Biochemist: How does a helical binder grip a site made mostly of loops, where greasy side chains sit among charged ones? The target is a Tubby C-terminal domain-containing protein from Paenibacillus.

Target sequence: MKVYTYAPPKLKASAKRIVVRDETGAMACSFQRVYANKVVQAGNYLFDIDWSAQVDAYSPDGKLLFQCRKTTPWLGRPRFAVHCCDSLDSYPVTFTSWQKLAPSFEIIYDGQRFFIKKELLDRAAFMLGNQVLARWSFKPVDGFKARLEIEAECPIQEPEFFVALFHCLFHIGN

Starting binder: GPEEEKQAIIAALLMFLNYVLTEKRELLAAYKDYRAKNPGLSGIFKRFVADQIERTQGDIRFTKRVKRAVEALGQ

Predicted starting complex, target first:
């Protein structure tokens, strides 16, 4: 199991780059929320709303590896996609349960169907069937830091993928 | 012209504010429904749900005030 930690965004609407560290304290990746302009960011902040968002995730050497984009229509459900910047492939992330407090999603990535589930109190899981392959959580015992755990058997080992995904699907922050 | 641009901006602001109200009302209903379906909630979790309801109600009131101000600009 690989473990990564970082300080969650101070404000949910923050666009500051967040550094994610491995167990040795070395930079494993970084990510940031991206807004079309400061007016959109201000709207998200003032109304505490996840209106339109993109999360960009970078390798330690600054290469953009993954983007997750939320597109919010004025009517209907938001749409999500993970973009693999190396291959230019795009993978839709679709709702399997439209629940305000505990939404669930699926992604077909490299021919496998994965599920993403949000729980109350800032926890999320990435699963194949009932098997949890990665977890995101915020716990006081972690020194008030966010924690990402990726199981060794997970076919996706890039922390960049998970931070882009979780922070785009979920309006995480203080 | 300038008046048409002003009305277009006001319309866009009102569309956004209505989106916010819809989202917040759905969130409020979800927390209220969760509480109703879980009457045995206690301790910190009961306080968390109550705090979220109160916060969401405040957000709705604030958003309504902003919406009224934007509507007044369109007069």
């Amino acid at each position: 199991m690989k473990v990564y930690t970082y300080a969650p965004p101070k404000l949910k609407a923050s666009a500051k780059r967040i550094v994610v560290r491995d167990e040795t304290g070395a930079m494993a990746c970084s990510f940031q929320r991206v807004y079309a302009n400061k007016v959109v960011q201000a709207g998200n902040y003032l109304f505490d709303i996840d209106w339109s968002a993109q999360v960009d995730a970078y390798s330690p050497d600054g290469k953009l590896l993954f983007q997750c984009r939320k597109t919010t229509p004025w009517l209907g459900r938001p749409r999500f996609a993970v973009h693999c910047c190396d291959s230019l492939d795009s993978y839709p992330v679709t709702f399997t349960s439209w629940q305000k407090l505990a939404p669930s999603f699926e992604i077909i990535y490299d021919g496998q169907r994965f599920f993403i589930k949000k729980e109350l109190l800032d926890r999320a899981a990435f699963m194949l069937g009932n098997q949890v392959l990665a977890r995101w959580s915020f716990k006081p015992v972690d020194g008030f830091k966010a924690r990402l755990e990726i199981e060794a058997e997970c076919p996706i080992q890039e922390p960049e993928f998970f931070v882009a995904l979780f922070h785009c699907l979920f309006h995480i922050g203080n | 012209g300038p008046e048409e641009e002003k009305q277009a901006i006001i319309a866009a602001l009102l569309m956004f504010l209505n989106y916010v109200l819809t989202e917040k009302r759905e969130l409020l209903a979800a927390y209220k429904d969760y509480r109703a379906k879980n009457p045995g909630l206690s301790g910190i979790f009961k306080r968390f749900v109550a705090d979220q309801i109160e916060r969401t109600q405040g957000d709705i009131r604030f958003t309504k005030r902003v919406k009224r101000a934007v509507e007044a600009l369109g007069q």

Structural biologist: It has to cover the hydrophobic groups while accommodating the charges. The structures and binding effects discussed here all come from prediction rather than measurement.

Biochemist: What does Leu27→Asp/Tyr31→Leu/Phe48→Met do in the binder? These residues pack against target Lys100, Leu101 and Leu121, respectively.

Structural biologist: The modelled interaction gets weaker. Asp27 forms a salt bridge with Lys100 and Leu31 keeps Leu101, but Met48 leaves Leu121 and only grazes target Asp122. Lost packing may outweigh the new charge pair.

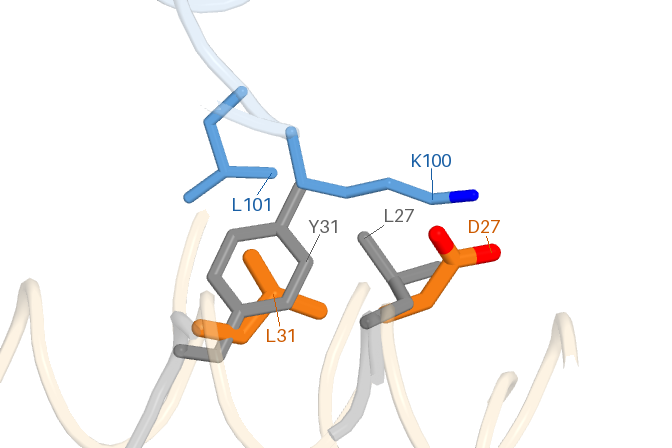
Leu27→Asp and Tyr31→Leu beside target Lys100 and Leu101, with old side chains gray, new ones orange and target residues blue. Here and below, any dashes link polar atoms that lie close in one sampled model; some don't hold up in repeat predictions, and the text doesn't count them.

Biochemist: And Met15→Trp/Lys24→His? Met15 rests on target Trp74, and Lys24 hydrogen-bonds to the backbone of target Phe47 and Asp48.

Structural biologist: This variant is predicted to bind much more weakly, with no reliable placement. Tryptophan may crowd the site, or histidine may fall short of that backbone.

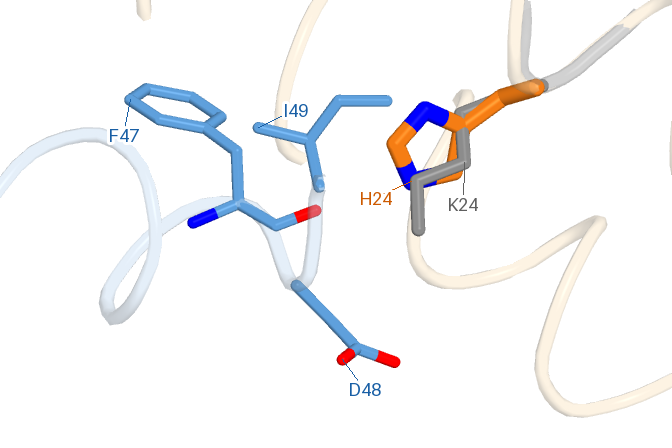
Lys24→His, overlaid on the earlier pose, near target Phe47, Asp48 and Ile49.

Biochemist: What about Met15→Arg/Ile44→Val/Phe45→Asn? Met15 touches target Trp74, Phe45 touches target Leu121, and Ile44 has no stable partner.

Structural biologist: The combination is computed to be favorable and becomes the current lead. Arg15 and Asn45 keep those partners, Val44 and binder Phe48 reach target Pro140, and binder Tyr31 and Tyr34 gain target Leu120 and Leu121, respectively. Smaller side chains may let the second helix settle closer.

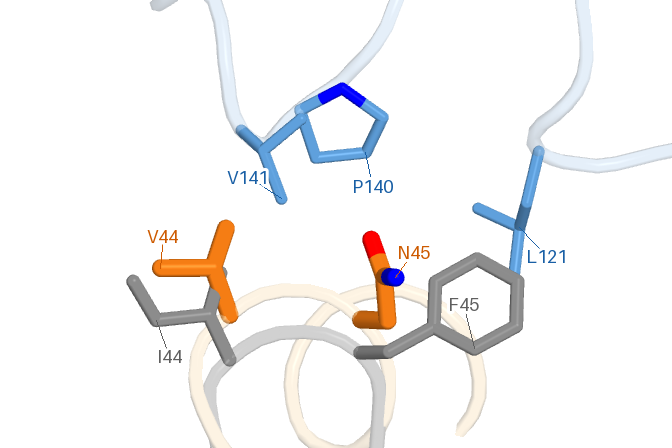
Phe45→Asn and Ile44→Val near target Leu121, Pro140 and Val141, with the old binder overlaid on the new pose.

Biochemist: Take Tyr19→Lys/Leu27→Glu/Tyr34→Phe. Tyr19 covers target Ile49, Trp51 and Thr72, Leu27 meets Lys100, and Tyr34 spans Leu101, Leu120 and Leu121.

Structural biologist: The modelled interaction gets far weaker, and the pose becomes uncertain. Putting lysine's charge against a largely nonpolar patch is one plausible cause.

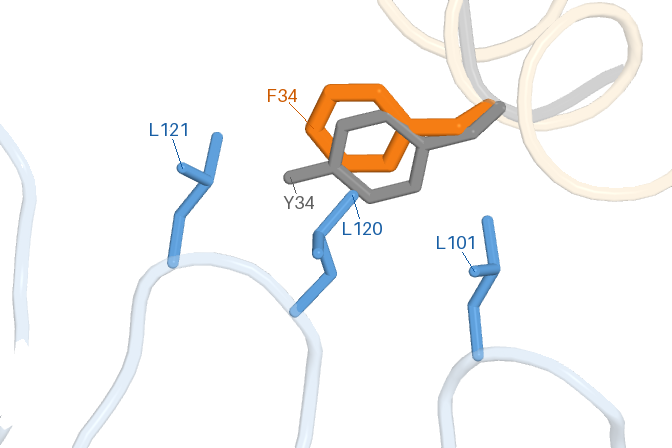
Tyr34→Phe, overlaid on the earlier pose, beside target Leu101, Leu120 and Leu121.

Biochemist: How does Arg55→Lys/Asp59→Asn fare? Each original sits near a like charge, Arg55 by target Lys12 and Asp59 by target Asp48.

Structural biologist: It is predicted to bind more tightly, so both substitutions enter the current lead. Lys55, still near Lys12, makes a salt bridge with Asp48, and Asn59 hydrogen-bonds to that same aspartate. Replacing acid with amide probably relieves repulsion.

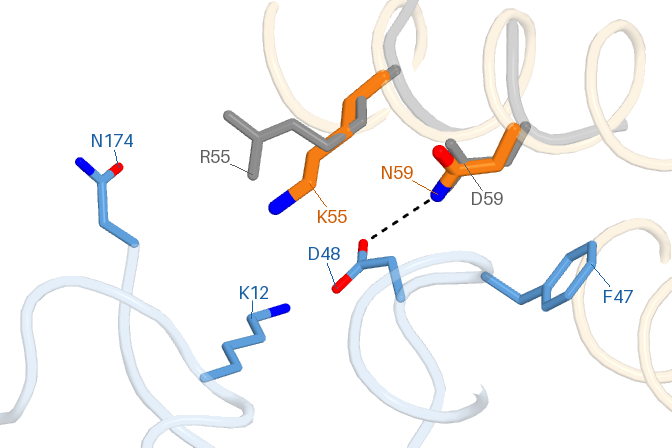
Arg55→Lys and Asp59→Asn among target Lys12, Phe47, Asp48 and Asn174.

Biochemist: Consider Phe16→Leu/Ala30→Gln/Asn45→Asp. Phe16 contacts target Phe47, Ile49 and Trp51, Ala30 contacts Lys100 and Leu101, and Asn45 contacts Leu121.

Structural biologist: Together they are predicted to be harmful. Gln30 adds hydrogen bonds to its partners' backbone and Asp45 keeps Leu121, but Leu16 gives up Phe47 and Ile49, lying against Trp51 and Trp74. Leucine may be too small to span that patch.

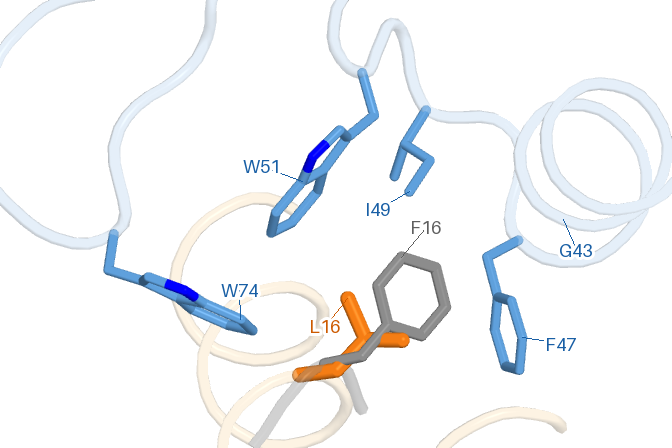
Phe16→Leu with target Gly43, Phe47, Ile49, Trp51 and Trp74.

Biochemist: What of Arg15→Met alone, where arginine lies against target Trp74?

Structural biologist: Predicted binding is essentially unchanged, and Arg15 stays. Methionine also touches Trp74, so a long, flexible chain seems sufficient. That suggests the earlier gain came from positions 44 or 45.

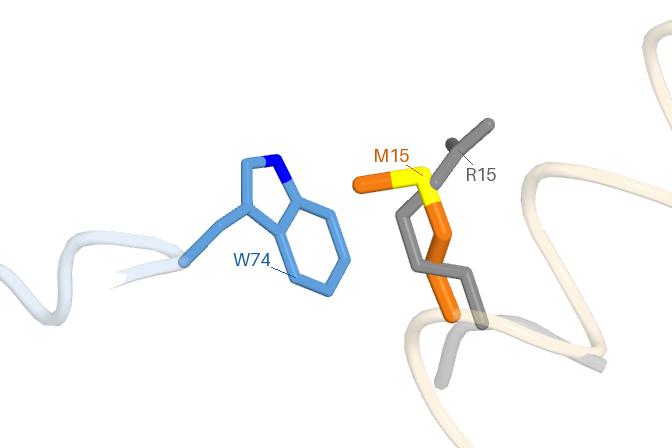
Arg15→Met beside target Trp74.

Biochemist: And Glu23→Lys/Leu27→Ile/Tyr31→Gly? Glu23 pairs with target Lys100, Leu27 now just brushes Lys100 and Leu101, and Tyr31 covers Leu101 and Leu120.

Structural biologist: That is computed to be highly unfavorable, leaving no dependable pose. Lys23 would face a like charge, while glycine removes a ring and may destabilize the helix.

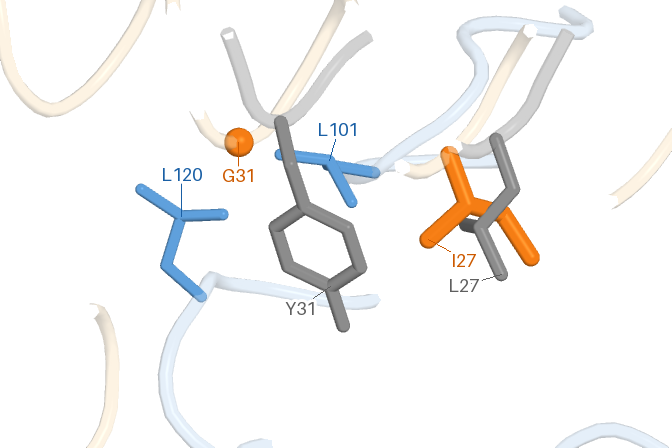
Tyr31→Gly and Leu27→Ile near target Leu101 and Leu120.

Biochemist: What happens with Lys55→Arg? The lysine bridges to target Asp48 and sits near target Lys12.

Structural biologist: The modelled interaction gets stronger, making this the current lead. Arg55 keeps both neighbors and adds packing against target Asn174, perhaps through its longer reach. Since position 55 is back to its original residue, the earlier paired gain points to Asn59.

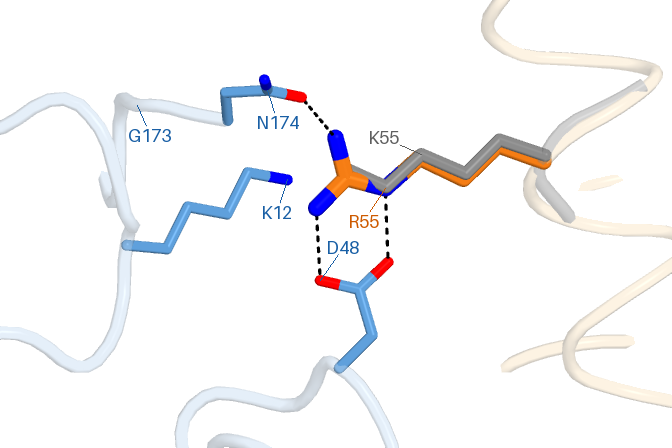
Lys55→Arg among target Lys12, Asp48, Gly173 and Asn174.

Biochemist: How about Tyr19→Ile/Arg55→Gly? Tyr19 lies on target Trp51 and Thr72, while Arg55 engages Asp48 and Asn174.

Structural biologist: The variant is predicted to bind more weakly. Ile19 keeps Trp51 and trades Thr72 for Trp74, Gly55 has no lasting contact, and binder Glu26 loses its bridge to target Lys100. The missing charge pairs probably contribute.

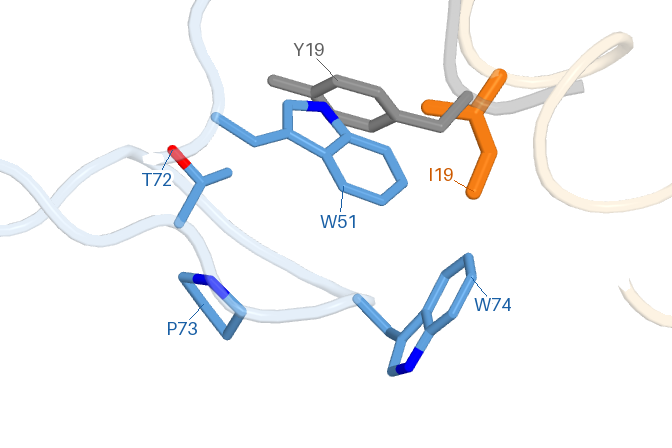
Tyr19→Ile with target Trp51, Thr72, Pro73 and Trp74.

Biochemist: And Val20→Trp/Thr63→Trp? Both originals touch target Phe47, and Val20 also touches Ile49.

Structural biologist: The pair is computed to be unfavorable. Trp20 meets target Trp51, Trp63 meets Ile49, and binder Phe16 loses Phe47 and Ile49. The bulky rings seem to push the binder out of register.

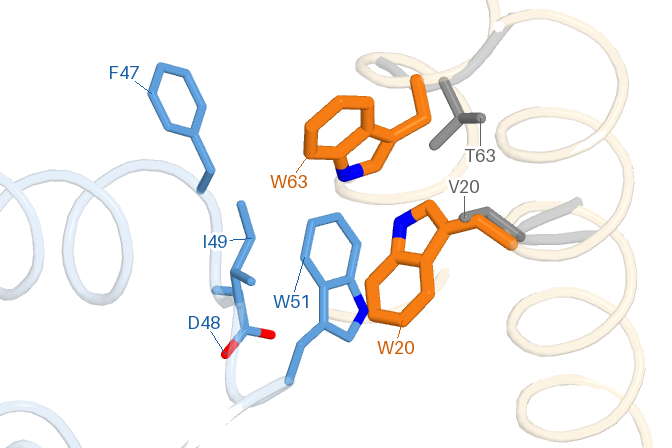
Val20→Trp and Thr63→Trp near target Phe47, Asp48, Ile49 and Trp51, with the old binder overlaid on the new pose.

Biochemist: What does Val20→Ser/Phe62→Trp do? Phe62 shares target Phe47 with Val20, which also contacts Ile49.

Structural biologist: The modelled interaction weakens sharply. Trp62 keeps Phe47 and hydrogen-bonds to the backbone of target Leu46, but Ser20 only skims Phe47 and Ile49, and binder Lys24 loses its salt bridge to Asp48. Small, polar serine probably leaves this greasy spot underfilled.

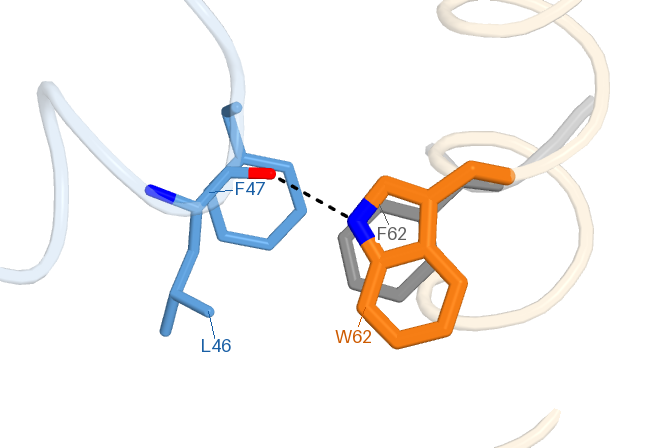
Phe62→Trp beside target Leu46 and Phe47.

Biochemist: Take Leu17→Lys/Tyr19→Leu/Asn59→Gln. Leu17 packs against target Phe47, Tyr19 against Trp51 and Thr72, and Asn59 against Asp48.

Structural biologist: These are predicted to be very harmful, and no trustworthy pose emerges. A charge beside Phe47 or the loss of Tyr19's ring could be responsible.

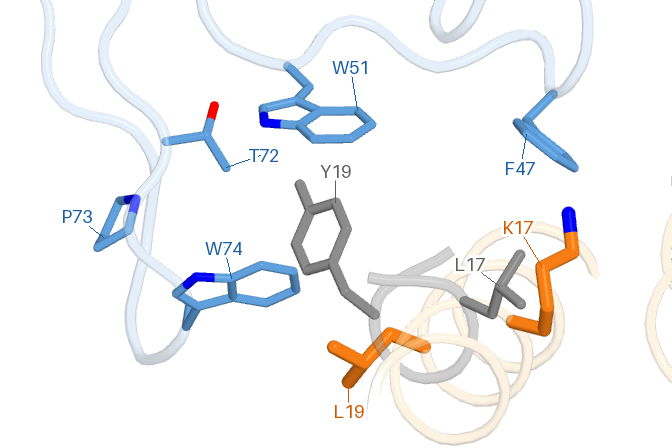
Tyr19→Leu and Leu17→Lys near target Phe47, Trp51, Thr72, Pro73 and Trp74.

Biochemist: What about Phe48→Ala alone? This binder ring touches target Leu121, Pro140 and Phe144.

Structural biologist: It is predicted to bind more weakly. Alanine reaches none of them, and binder Tyr31, Tyr34 and Val44 lose target Leu120, Leu121 and Pro140, respectively. The ring apparently anchors its neighbors too.

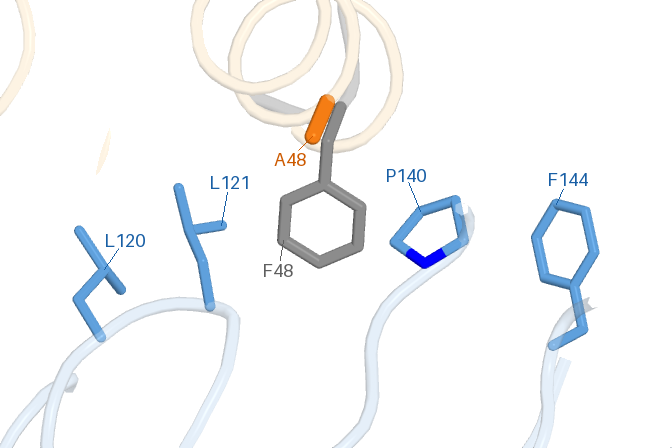
Phe48→Ala with target Leu120, Leu121, Pro140 and Phe144.

Biochemist: And Asn45→Leu/Phe62→Tyr, where the originals touch target Leu121 and Phe47, respectively?

Structural biologist: The modelled interaction gets much weaker. Both retain their partners and Leu45 adds target Leu120, though binder Tyr34 loses Leu121 and Val44 loses Pro140. These contacts don't readily explain so large a drop.

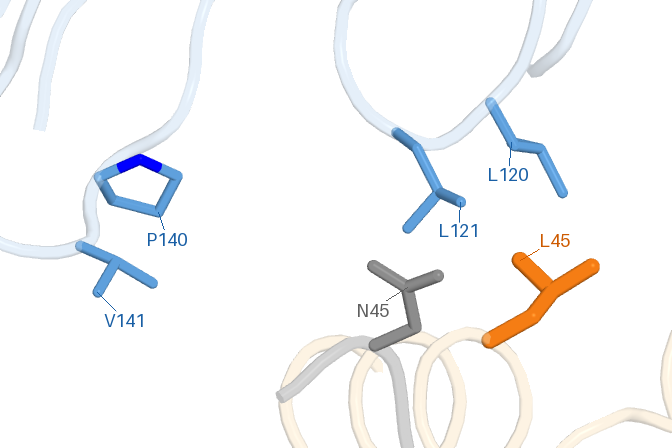
Asn45→Leu near target Leu120, Leu121, Pro140 and Val141.

Biochemist: How does Tyr31→Asp/Val49→Trp/Thr63→Tyr fare? Tyr31 covers target Leu101 and Leu120, binder Val49 grazes Leu120 and Leu121, and Thr63 meets Phe47.

Structural biologist: It is computed to be strongly unfavorable. The binder adopts a different pose, in which none of the new residues holds a contact. Charge facing the leucines, plus added bulk, may disrupt the original fit.

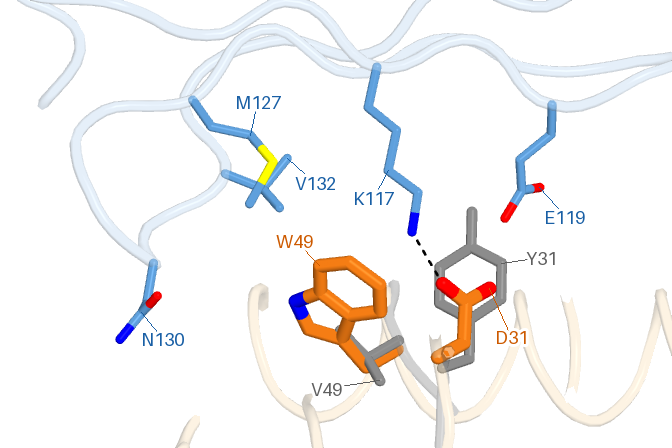
Tyr31→Asp and Val49→Trp, with the old binder overlaid on the new pose, and target Lys117, Glu119, Met127, Asn130 and Val132.

Biochemist: Which design comes out best overall?

Structural biologist: The one carrying Met15→Arg/Ile44→Val/Phe45→Asn/Asp59→Asn. It is predicted to bind far more tightly than the start, with a confidently modelled interface.

Final binder: GPEEEKQAIIAALLRFLNYVLTEKRELLAAYKDYRAKNPGLSGVNKRFVADQIERTQGNIRFTKRVKRAVEALGQ

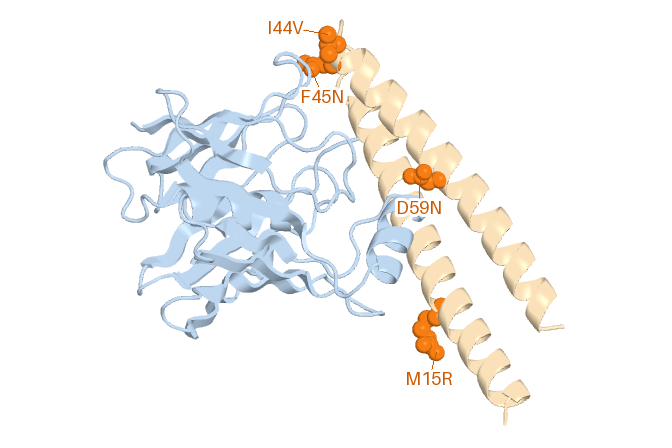
The final complex, with the target pale blue, the binder pale orange and side chains that differ from the start as orange spheres.

Biochemist: So what does this target want from a binder?

Structural biologist: The predictions favor covering two hydrophobic patches. Around target Phe47, Ile49 and Trp51, they favor rings at binder positions 16, 19 and 62, nonpolar Leu17 and Val20, and compact Thr63. Around target Leu101, Leu120, Leu121 and Pro140, they favor binder Tyr31, Tyr34 and Phe48, with modestly sized residues at 44 and 45. Position 15 accepts arginine or methionine.

For the charges, they favor binder Glu23 and Glu26 facing target Lys100, and Lys24, Arg55 and neutral Asn59 around target Asp48. They disfavor an acid beside that aspartate, charges on the greasy patches, shrinking the anchoring rings, and bulk at 20 and 63. Most of these preferences are inferred from combined substitutions, so the firmest are Phe48, Arg55 and Asn59.